The target is a rhodanese domain-containing protein from Bacteria candidate phyla, possibly a single domain of it: MTRFKTAAALIGFPVLTLFCGDVSTISPAKALEMIKNPATYLVDVRSVAEYYLVGHPVQAYNIPLTFWNETRQDFEPNENFVRDIKERFRTNDVLAFICRSGGRSRRAAEEALKAGFAEVYNVDEGFEGEKDENGLRTVGGWRNRGLPYTYEINRDLIYRGSKAGGDSR

The starting binder is a nanobody (VHH): EVQLVESGGGLVQTGGSLRLSCTASGSSIRLYNLGWYRQVPGTQYELVAGIDVNGTTRYEDSVKGRFTISRDNAKNTLYLQMNSLKPEDTGMYYCAGISDTEDYFSWGQGTQVTVSS

Folding the sequences together gives this model.
């Protein structure tokens, strides 16, 4: 991949403004404002259990980037992630991805960009934010910032992946 | 850190009742968000009911009014009371938990519930 590098716009510096091949990062508050626009969606890429048990942003679709594998006691990739996104959205839709604290959602946004989605965002801080010095998730994040979230089970938004079964936890 | 073991499944007739238990070991469930999931083989896991660390509950629409989730932190146990059972409730029921204080995610091995016509 060839990337433009951003530099000061004066003599001797190459000006690099790169929107191709890079994921833009936005705040939770900005993401909330953006999803008010048509064809703009918030996609929660946490596991199914996190979406339901920890809560999730209002209006967020759940399309997990990873599933929990109980036998291995570890997460494993959703090998159908790109298919799952394309079944729900068109590549000209605007997608903002959110996870627990920003890592999985950045990877999800990169996958979506490679798959042809032209405008994707990573929601900084995620839903739960970062751990404080006591190991509690109190630093930033959608929930801690008081943005609207819910535990409701909305059948239009929940994960509806492959009917072949497997670990969709 | 926590290990979850389900019990209380079985064969029951339509209209019957069962009470599922999920006993935790290794650490306290007090700071865990907990839930019951079910799966018919070949389908996706479906959240049946959830209960957070504060005791707030939620239910899938098809079980509202028939199922009751509860937790007993002193006994380190999660429950699912299932009343007015229907054949559509048949499946493997799993207890799951996510800690608020650690990055632990736990599932039990499941207990079979079979509701006959």
């Amino acid at each position: 991949m060839t990337r433009f590098k951003t530099a000061a716009a004066l003599i001797g510096f190459p000006v690099l403004t790169l929107f191709c091949g890079d994921v833009s990062t936005i705040s939770p508050a900005k993401a909330l404002e953006m999803i008010k626009n048509p064809a703009t969606y918030l996609v929660d890429v946490r596991s199914v259990a996190e979406y339901y048990l920890v809560g999730h942003p209002v209006q967020a679709y759940n399309i997990p980037l990873t599933f929990w594998n109980e036998t291995r006691q570890d997460f494993e990739p959703n090998e159908n992630f790109v298919r799952d996104i394309k079944e729900r959205f068109r590549t000209n839709d605007v997608l903002a991805f959110i996870c627990r604290s920003g890592g999985r959602s950045r990877r999800a946004a990169e996958e979506a960009l490679k798959a042809g989605f032209a405008e994707v965002y990573n929601v900084d801080e995620g839903f739960e934010g970062e751990k404080d010095e006591n190991g509690l998730r109190t630093v930033g994040g959608w929930r801690n910032r008081g943005l609207p979230y819910t535990y409701e089970i909305n059948r239009d938004l929940i994960y509806r992946g492959s009917k072949a079964g497997g670990d969709s936890r | 850190e926590v290990q979850l073991v389900e019990s209380g499944g079985g064969l029951v007739q339509t209209g019957g009742s069962l009470r599922l238990s999920c006993t935790a070991s290794g650490s306290s469930i007090r700071l865990y968000n907990l839930g019951w999931y079910r799966q018919v083989p070949g389908t996706q896991y479906e959240l049946v009911a959830g209960i957070d660390v504060n005791g707030t509950t939620r239910y899938e629409d098809s079980v509202k009014g028939r199922f009751t989730i509860s937790r007993d932190n002193a006994k380190n146990t999660l429950y699912l009371q299932m009343n007015s059972l229907k054949p559509e409730d048949t499946g493997m029921y799993y207890c799951a938990g996510i800690s608020d204080t650690e990055d632990y995610f736990s599932w039990g091995q499941g207990t079979q519930v079979t509701v006959s016509s």

Residues are numbered sequentially along each chain, without an antibody numbering scheme. The structures are computed rather than measured, so every effect on binding is a prediction too.

The site includes the target's helical residues A49, E50, Y52 and L53, the aromatic strand residues W68 and F75, and the loop residues R100 and Y151. The nanobody meets it with all three CDR loops and with framework residues such as Y37, Y45 and L47. Each step modifies the running best, initially the starting design.

The first step is L34R/T101V. In CDR1, L34 grazes target L53, while T101 in CDR3 brushes target G135 and L136. The predicted effect is strongly negative. The variant cannot be placed reliably on the target, so its contacts are unknown. Position 34 usually faces a nanobody's core, where a charge could disturb the fold, but the substitutions are not tested separately.

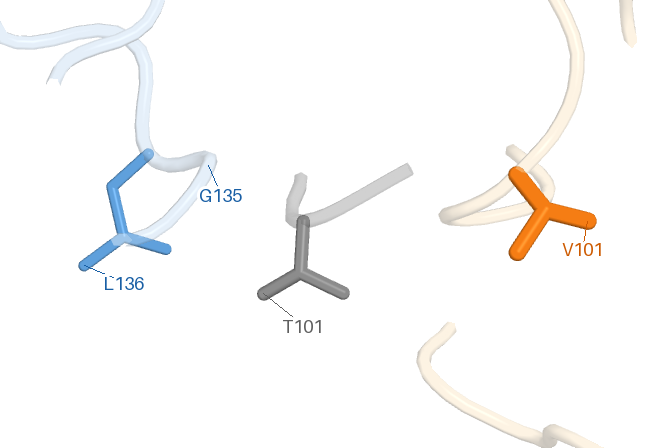
T101V, laid onto the earlier pose near target G135 and L136, with the old side chain gray, the new one orange and target residues blue. Throughout, dashed lines are the polar contacts of just the one model drawn; the text goes by what most predictions agree on, which may be fewer bonds.

Next, T101I alone changes the threonine lying lightly against target G135 and L136. The predicted effect is neutral, and the substitution is not kept. Isoleucine does settle against target L136, but this extra hydrophobic contact appears to be worth little.

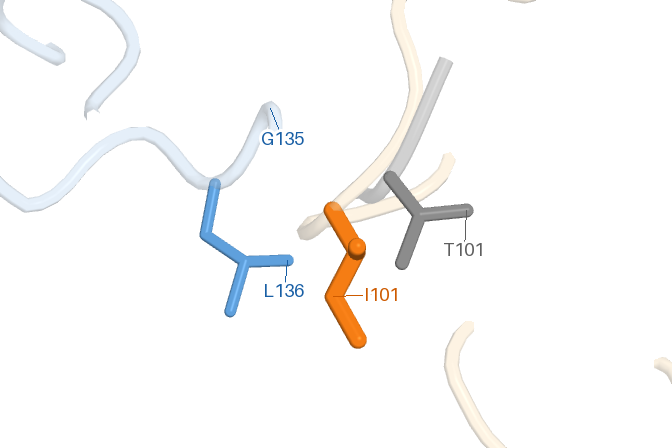
T101I beside target G135 and L136.

G35F/R58V replaces a CDR1 glycine that just reaches target L53 and a CDR2 arginine that rests on target Y151 and hydrogen-bonds to its backbone. The pair scores far below the running best. No dependable binding arrangement emerges. A phenyl ring may not fit where glycine was, although the loss of arginine could also contribute.

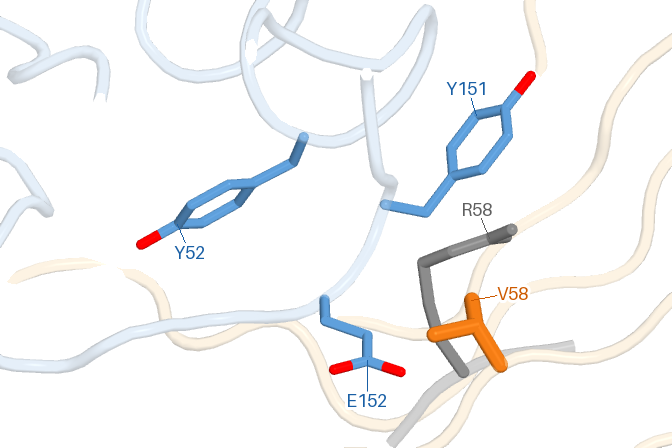
R58V with target Y52, Y151 and E152.

D103T alters the CDR3 aspartate that forms a salt bridge with target R100. The modelled interaction gets weaker. Threonine finds no lasting contact, and although binder R58 gains a hydrogen bond to the backbone of target Y52, this apparently does not make up for the lost charge pair.

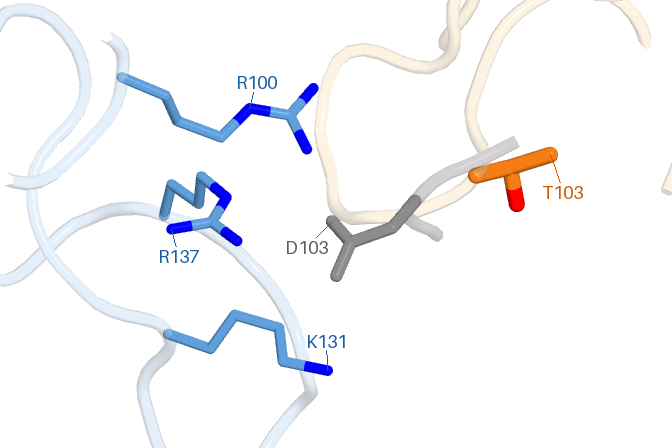
D103T with target R100, K131 and R137.

Still on the starting design, N33Y/D100S changes a CDR1 asparagine lying against target L53 and a CDR3 aspartate close to target E128, which is also negative. The variant is a much better predicted binder and becomes the running best.

Y33 spreads across target L53, V54 and R143 and hydrogen-bonds to R143, while the backbone of S100 bonds to target R137. Elsewhere, binder S99 and E102 gain backbone hydrogen bonds to target R100 and binder Y104 bonds to target Q73, though binder Q44 loses its bond to target G161. Broader packing and relief of charge repulsion are both plausible causes, and this step cannot divide the credit.

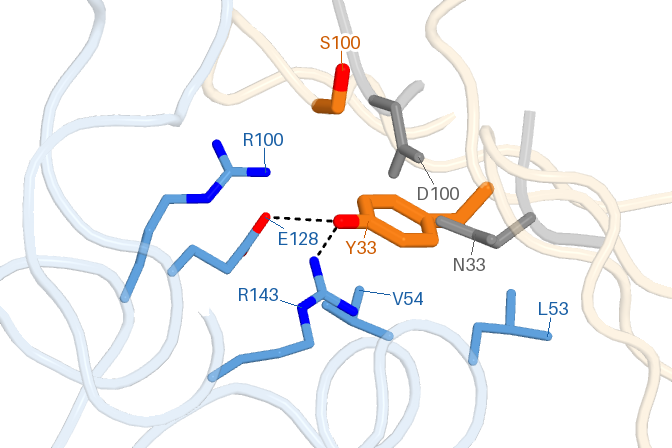
N33Y/D100S among target L53, V54, R100, E128 and R143.

Y33Q/T56L exchanges that tyrosine, with its contacts to target L53, V54 and R143, and a CDR2 threonine that skims target Y151. This is expected to hurt considerably. Q33 only brushes target L53 and R143, L56 has no stable partner, and hydrogen bonds to target Y151 and Q73 disappear. Glutamine can form hydrogen bonds, but probably cannot replace the ring's broad surface.

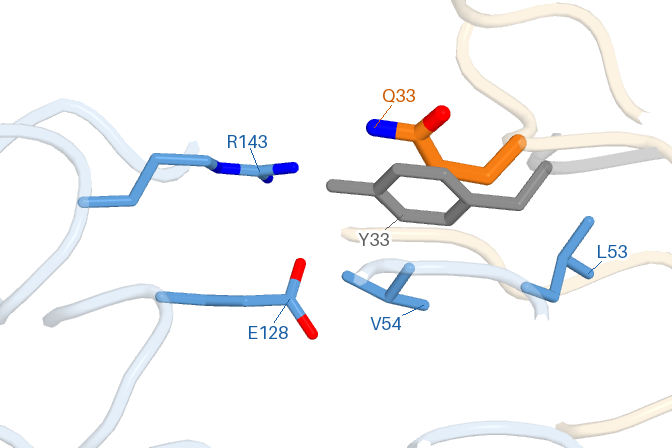
Y33Q with target L53, V54, E128 and R143.

Y33D/D103V changes the same tyrosine along with the aspartate paired with target R100. The modelled interaction gets much weaker. D33 hardly reaches target L53, V103 only grazes target F75 and R100, and binder E102 loses its backbone bond to that arginine. Both substitutions may cost something, since one puts a short acid by a hydrophobic patch and the other removes a salt bridge.

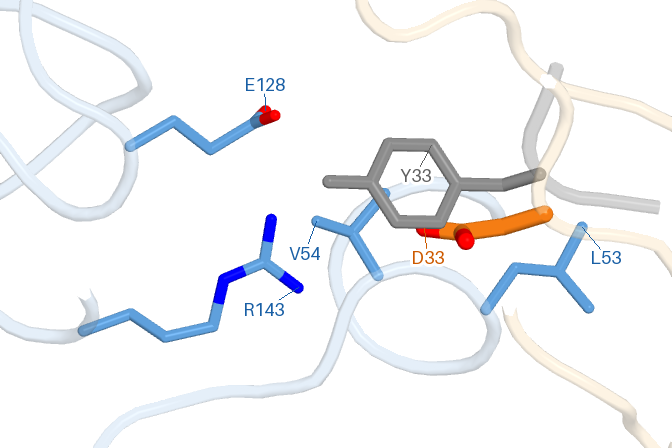
Y33D with target L53, V54, E128 and R143.

In R58K/F105W, the outgoing arginine contacts target Y151 and I153 and bonds to the Y151 backbone. The CDR3 phenylalanine sits among target S47, A49, E50, W68 and F75. The variant scores below the running best. K58 retains only the packing against Y151, and W105 loses target A49. The larger ring may fit this patch less well, though the lysine could share the blame.

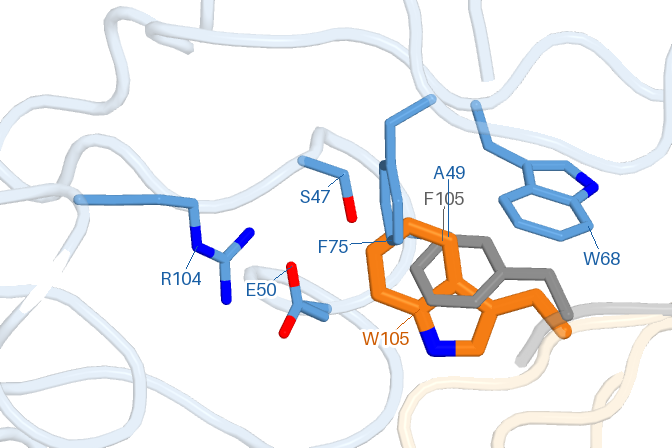
F105W among target S47, A49, E50, W68, F75 and R104.

R58N changes only the arginine that meets target Y151 and I153. The predicted effect is positive, and N58 is carried forward. Asparagine still lies against Y151, but the backbone bond and the I153 contact are gone, as is the contact of binder Y45 with target G166. The contacts do not explain the gain.

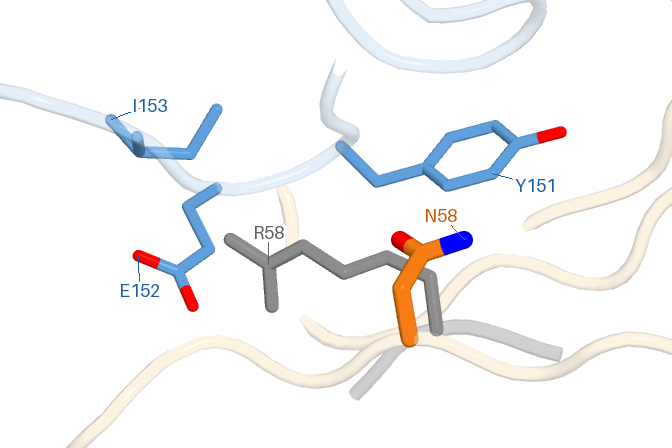
R58N beside target Y151, E152 and I153.

S28T/F105M combines a change at a CDR1 serine that has no regular target contact with one at the phenylalanine touching target S47, A49, E50, W68 and F75. The pair is expected to help and joins the running best. T28 also lacks a partner, while M105 keeps target A49, W68 and F75. Binder Y45 now meets target D167, and the backbone of binder T101 bonds to target R137. Flexible methionine may adapt better to the aromatic patch, but an indirect effect of T28 cannot be excluded.

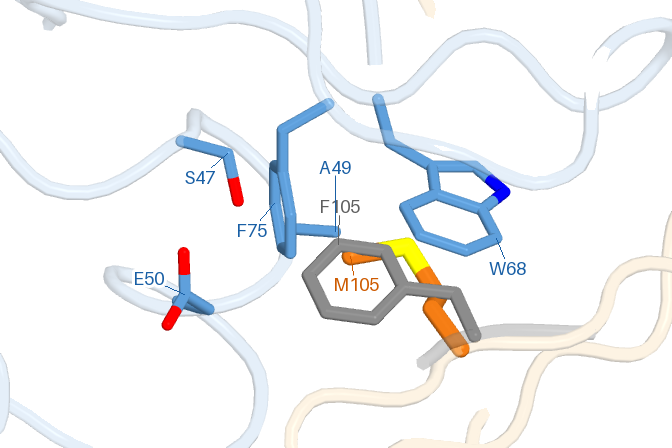
F105M among target S47, A49, E50, W68 and F75.

D52M/S106Y replaces a CDR2 aspartate hydrogen-bonded to target Y151 and a CDR3 serine in marginal contact with target E70. The result is a far poorer predicted binder. M52 leans on target L53 and Y151, Y106 meets target Q73, and binder Q39 bonds to the backbone of target G166. However, the aspartate's bond goes, along with those from binder T101 to target R137 and binder Y104 to target Q73. The added bulk seems a poor trade for these polar contacts.

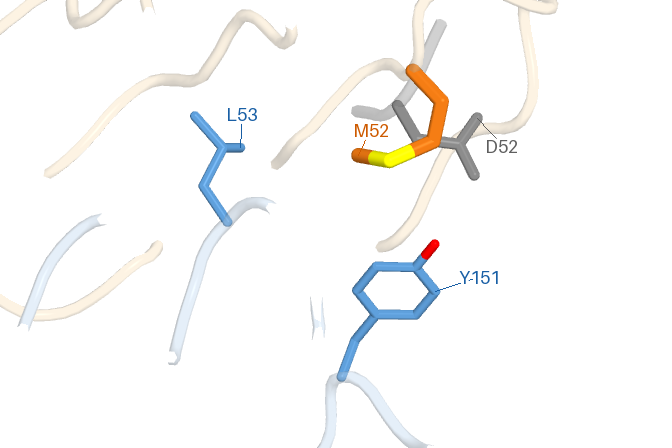
D52M with target L53 and Y151.

N58G/M105P acts on the asparagine against target Y151 and the methionine against target A49, W68 and F75. It scores far below the running best. G58 makes only glancing contact and P105 loses target F75. Despite new contacts elsewhere, binder S99, T101 and E102 lose their backbone bonds to the target arginines R100 and R137. Proline restricts the backbone and may distort CDR3, while glycine may loosen CDR2.

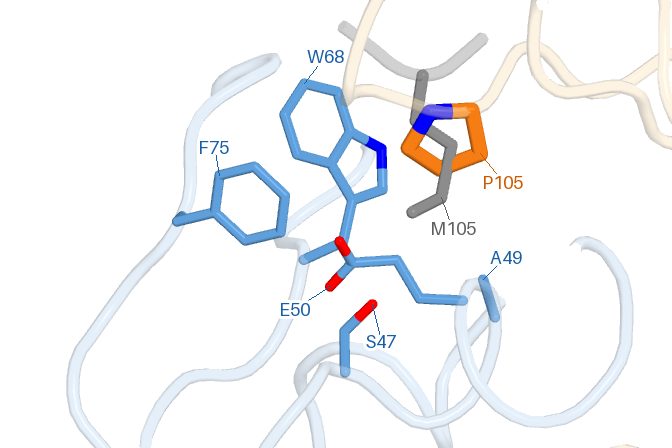
M105P among target S47, A49, E50, W68 and F75.

L34A/Y104H changes the leucine that grazes target L53 and the CDR3 tyrosine bonded to target Q73. The predicted effect is large and negative. The model offers no trustworthy placement from which to read contacts. Alanine could leave a cavity in the nanobody's core, and histidine may be too short to keep the bond.

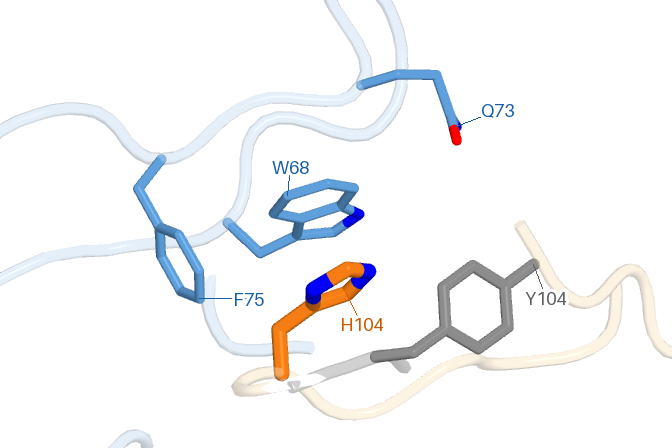
Y104H near target W68, Q73 and F75.

G35M adds a side chain to the glycine that just reaches target L53. The modelled interaction becomes much weaker. M35 presses on L53, and binder Y33 and Y45 gain contacts, but binder Y37 loses target Y52 and L53, and binder I98 loses target V54. As a lone substitution, it suggests that bulk here displaces more useful packing, which also fits the earlier variant containing G35F.

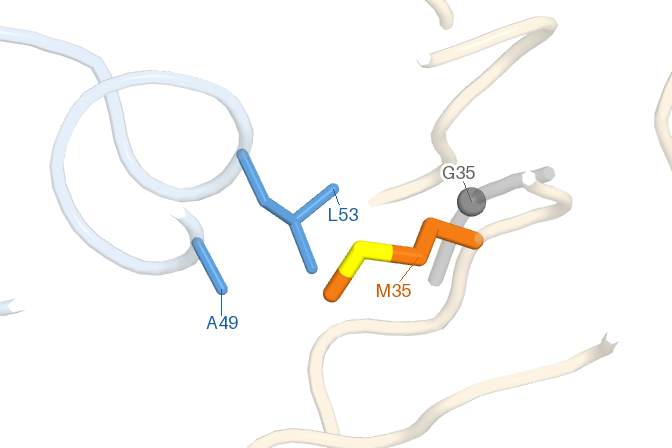
G35M beside target A49 and L53.

Y33L/L34I alters neighbors in CDR1: the tyrosine covers target L53 and V54 and bonds to target R143, while the leucine skims L53. This is expected to hurt a great deal. L33 keeps the hydrophobic contacts without the R143 bond, and I34 remains peripheral. The framework gains some contacts, but bonds to target Y151 and R137 are lost. Hydrophobicity alone may be insufficient at position 33, although the change at 34 could matter too.

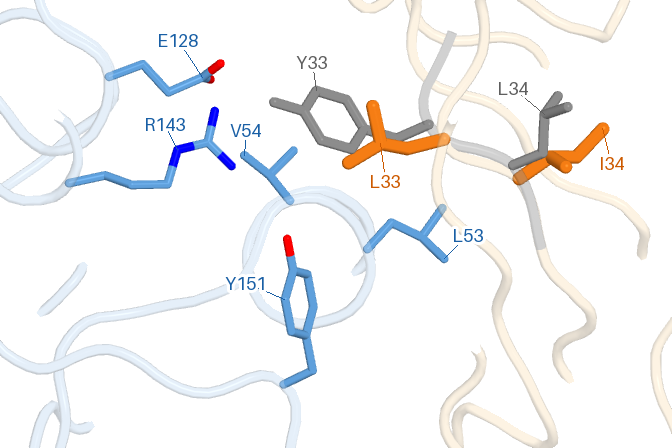
Y33L/L34I with target L53, V54, E128, R143 and Y151.

Y33T/S99T replaces the same tyrosine and the CDR3 serine whose backbone bonds to target R100. The variant is a much poorer predicted binder. T99 preserves that bond, whereas T33 holds only target L53. Binder Y37 gains a bond to the L53 backbone, but binder I98 loses target A49 and L53, and binder D52 loses its bond to target Y151. The missing ring is the likelier cause, though it is not isolated.

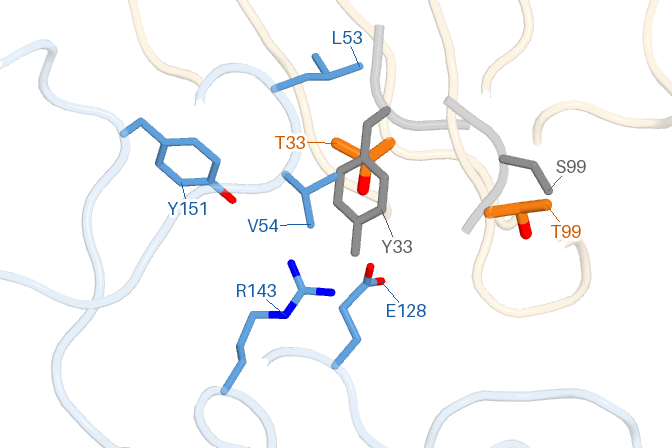
Y33T/S99T with target L53, V54, E128, R143 and Y151.

E102D shortens a CDR3 glutamate that has a salt bridge with target K131 and a backbone bond to target R100. It scores about level with the running best and is not adopted. Aspartate keeps both interactions, and binder S100 adds a backbone bond to target R100. Either acid apparently has enough reach.

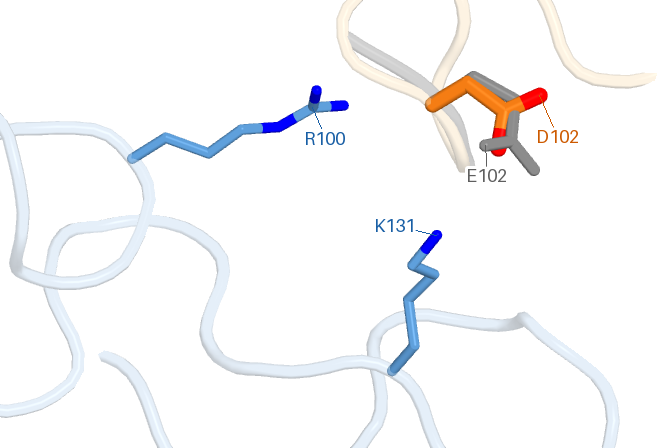
E102D with target R100 and K131.

The overall best design carries S28T/N33Y/R58N/D100S/F105M. It is a far better predicted binder than the starting design, and its interface is modelled with confidence. Its sequence is: EVQLVESGGGLVQTGGSLRLSCTASGSTIRLYYLGWYRQVPGTQYELVAGIDVNGTTNYEDSVKGRFTISRDNAKNTLYLQMNSLKPEDTGMYYCAGISSTEDYMSWGQGTQVTVSS

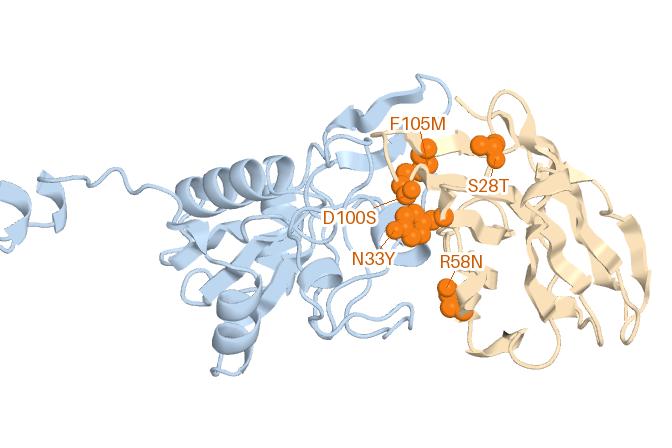
The whole complex, with the target pale blue, the binder pale orange and the side chains of S28T/N33Y/R58N/D100S/F105M as orange spheres.

Against this target, the predictions favor a tyrosine at binder position 33, where it can both cover target L53 and V54 and hydrogen-bond to target R143. Every variant that gives it up scores far lower, though each also carries another substitution. Binder Y37, L47 and I98 complete the packing around the target's helical residues, and glycine at 35 seems to leave them room. At binder position 105, a flexible hydrophobic side chain such as methionine appears to suit target A49, W68 and F75. Framework Y45 and W107 extend the interface to target R169.

Among the polar contacts, the predictions favor an aspartate at binder 103 for target R100, either acid at 102 for target K131, and a neutral serine at 100, where aspartate sits close to target E128. They also favor binder D52 and N58 against target Y151, binder Y104 bonded to target Q73, and a CDR3 backbone positioned to bond with target R100 and R137.

The changes to avoid are bulk at binder position 35 and loss of the acid at 103. Paired substitutions also argue, less directly, against replacing L34 or putting proline or tryptophan at 105. A new hydrophobic contact does not by itself improve predicted binding, especially when it comes at the expense of packing or hydrogen bonds already in place.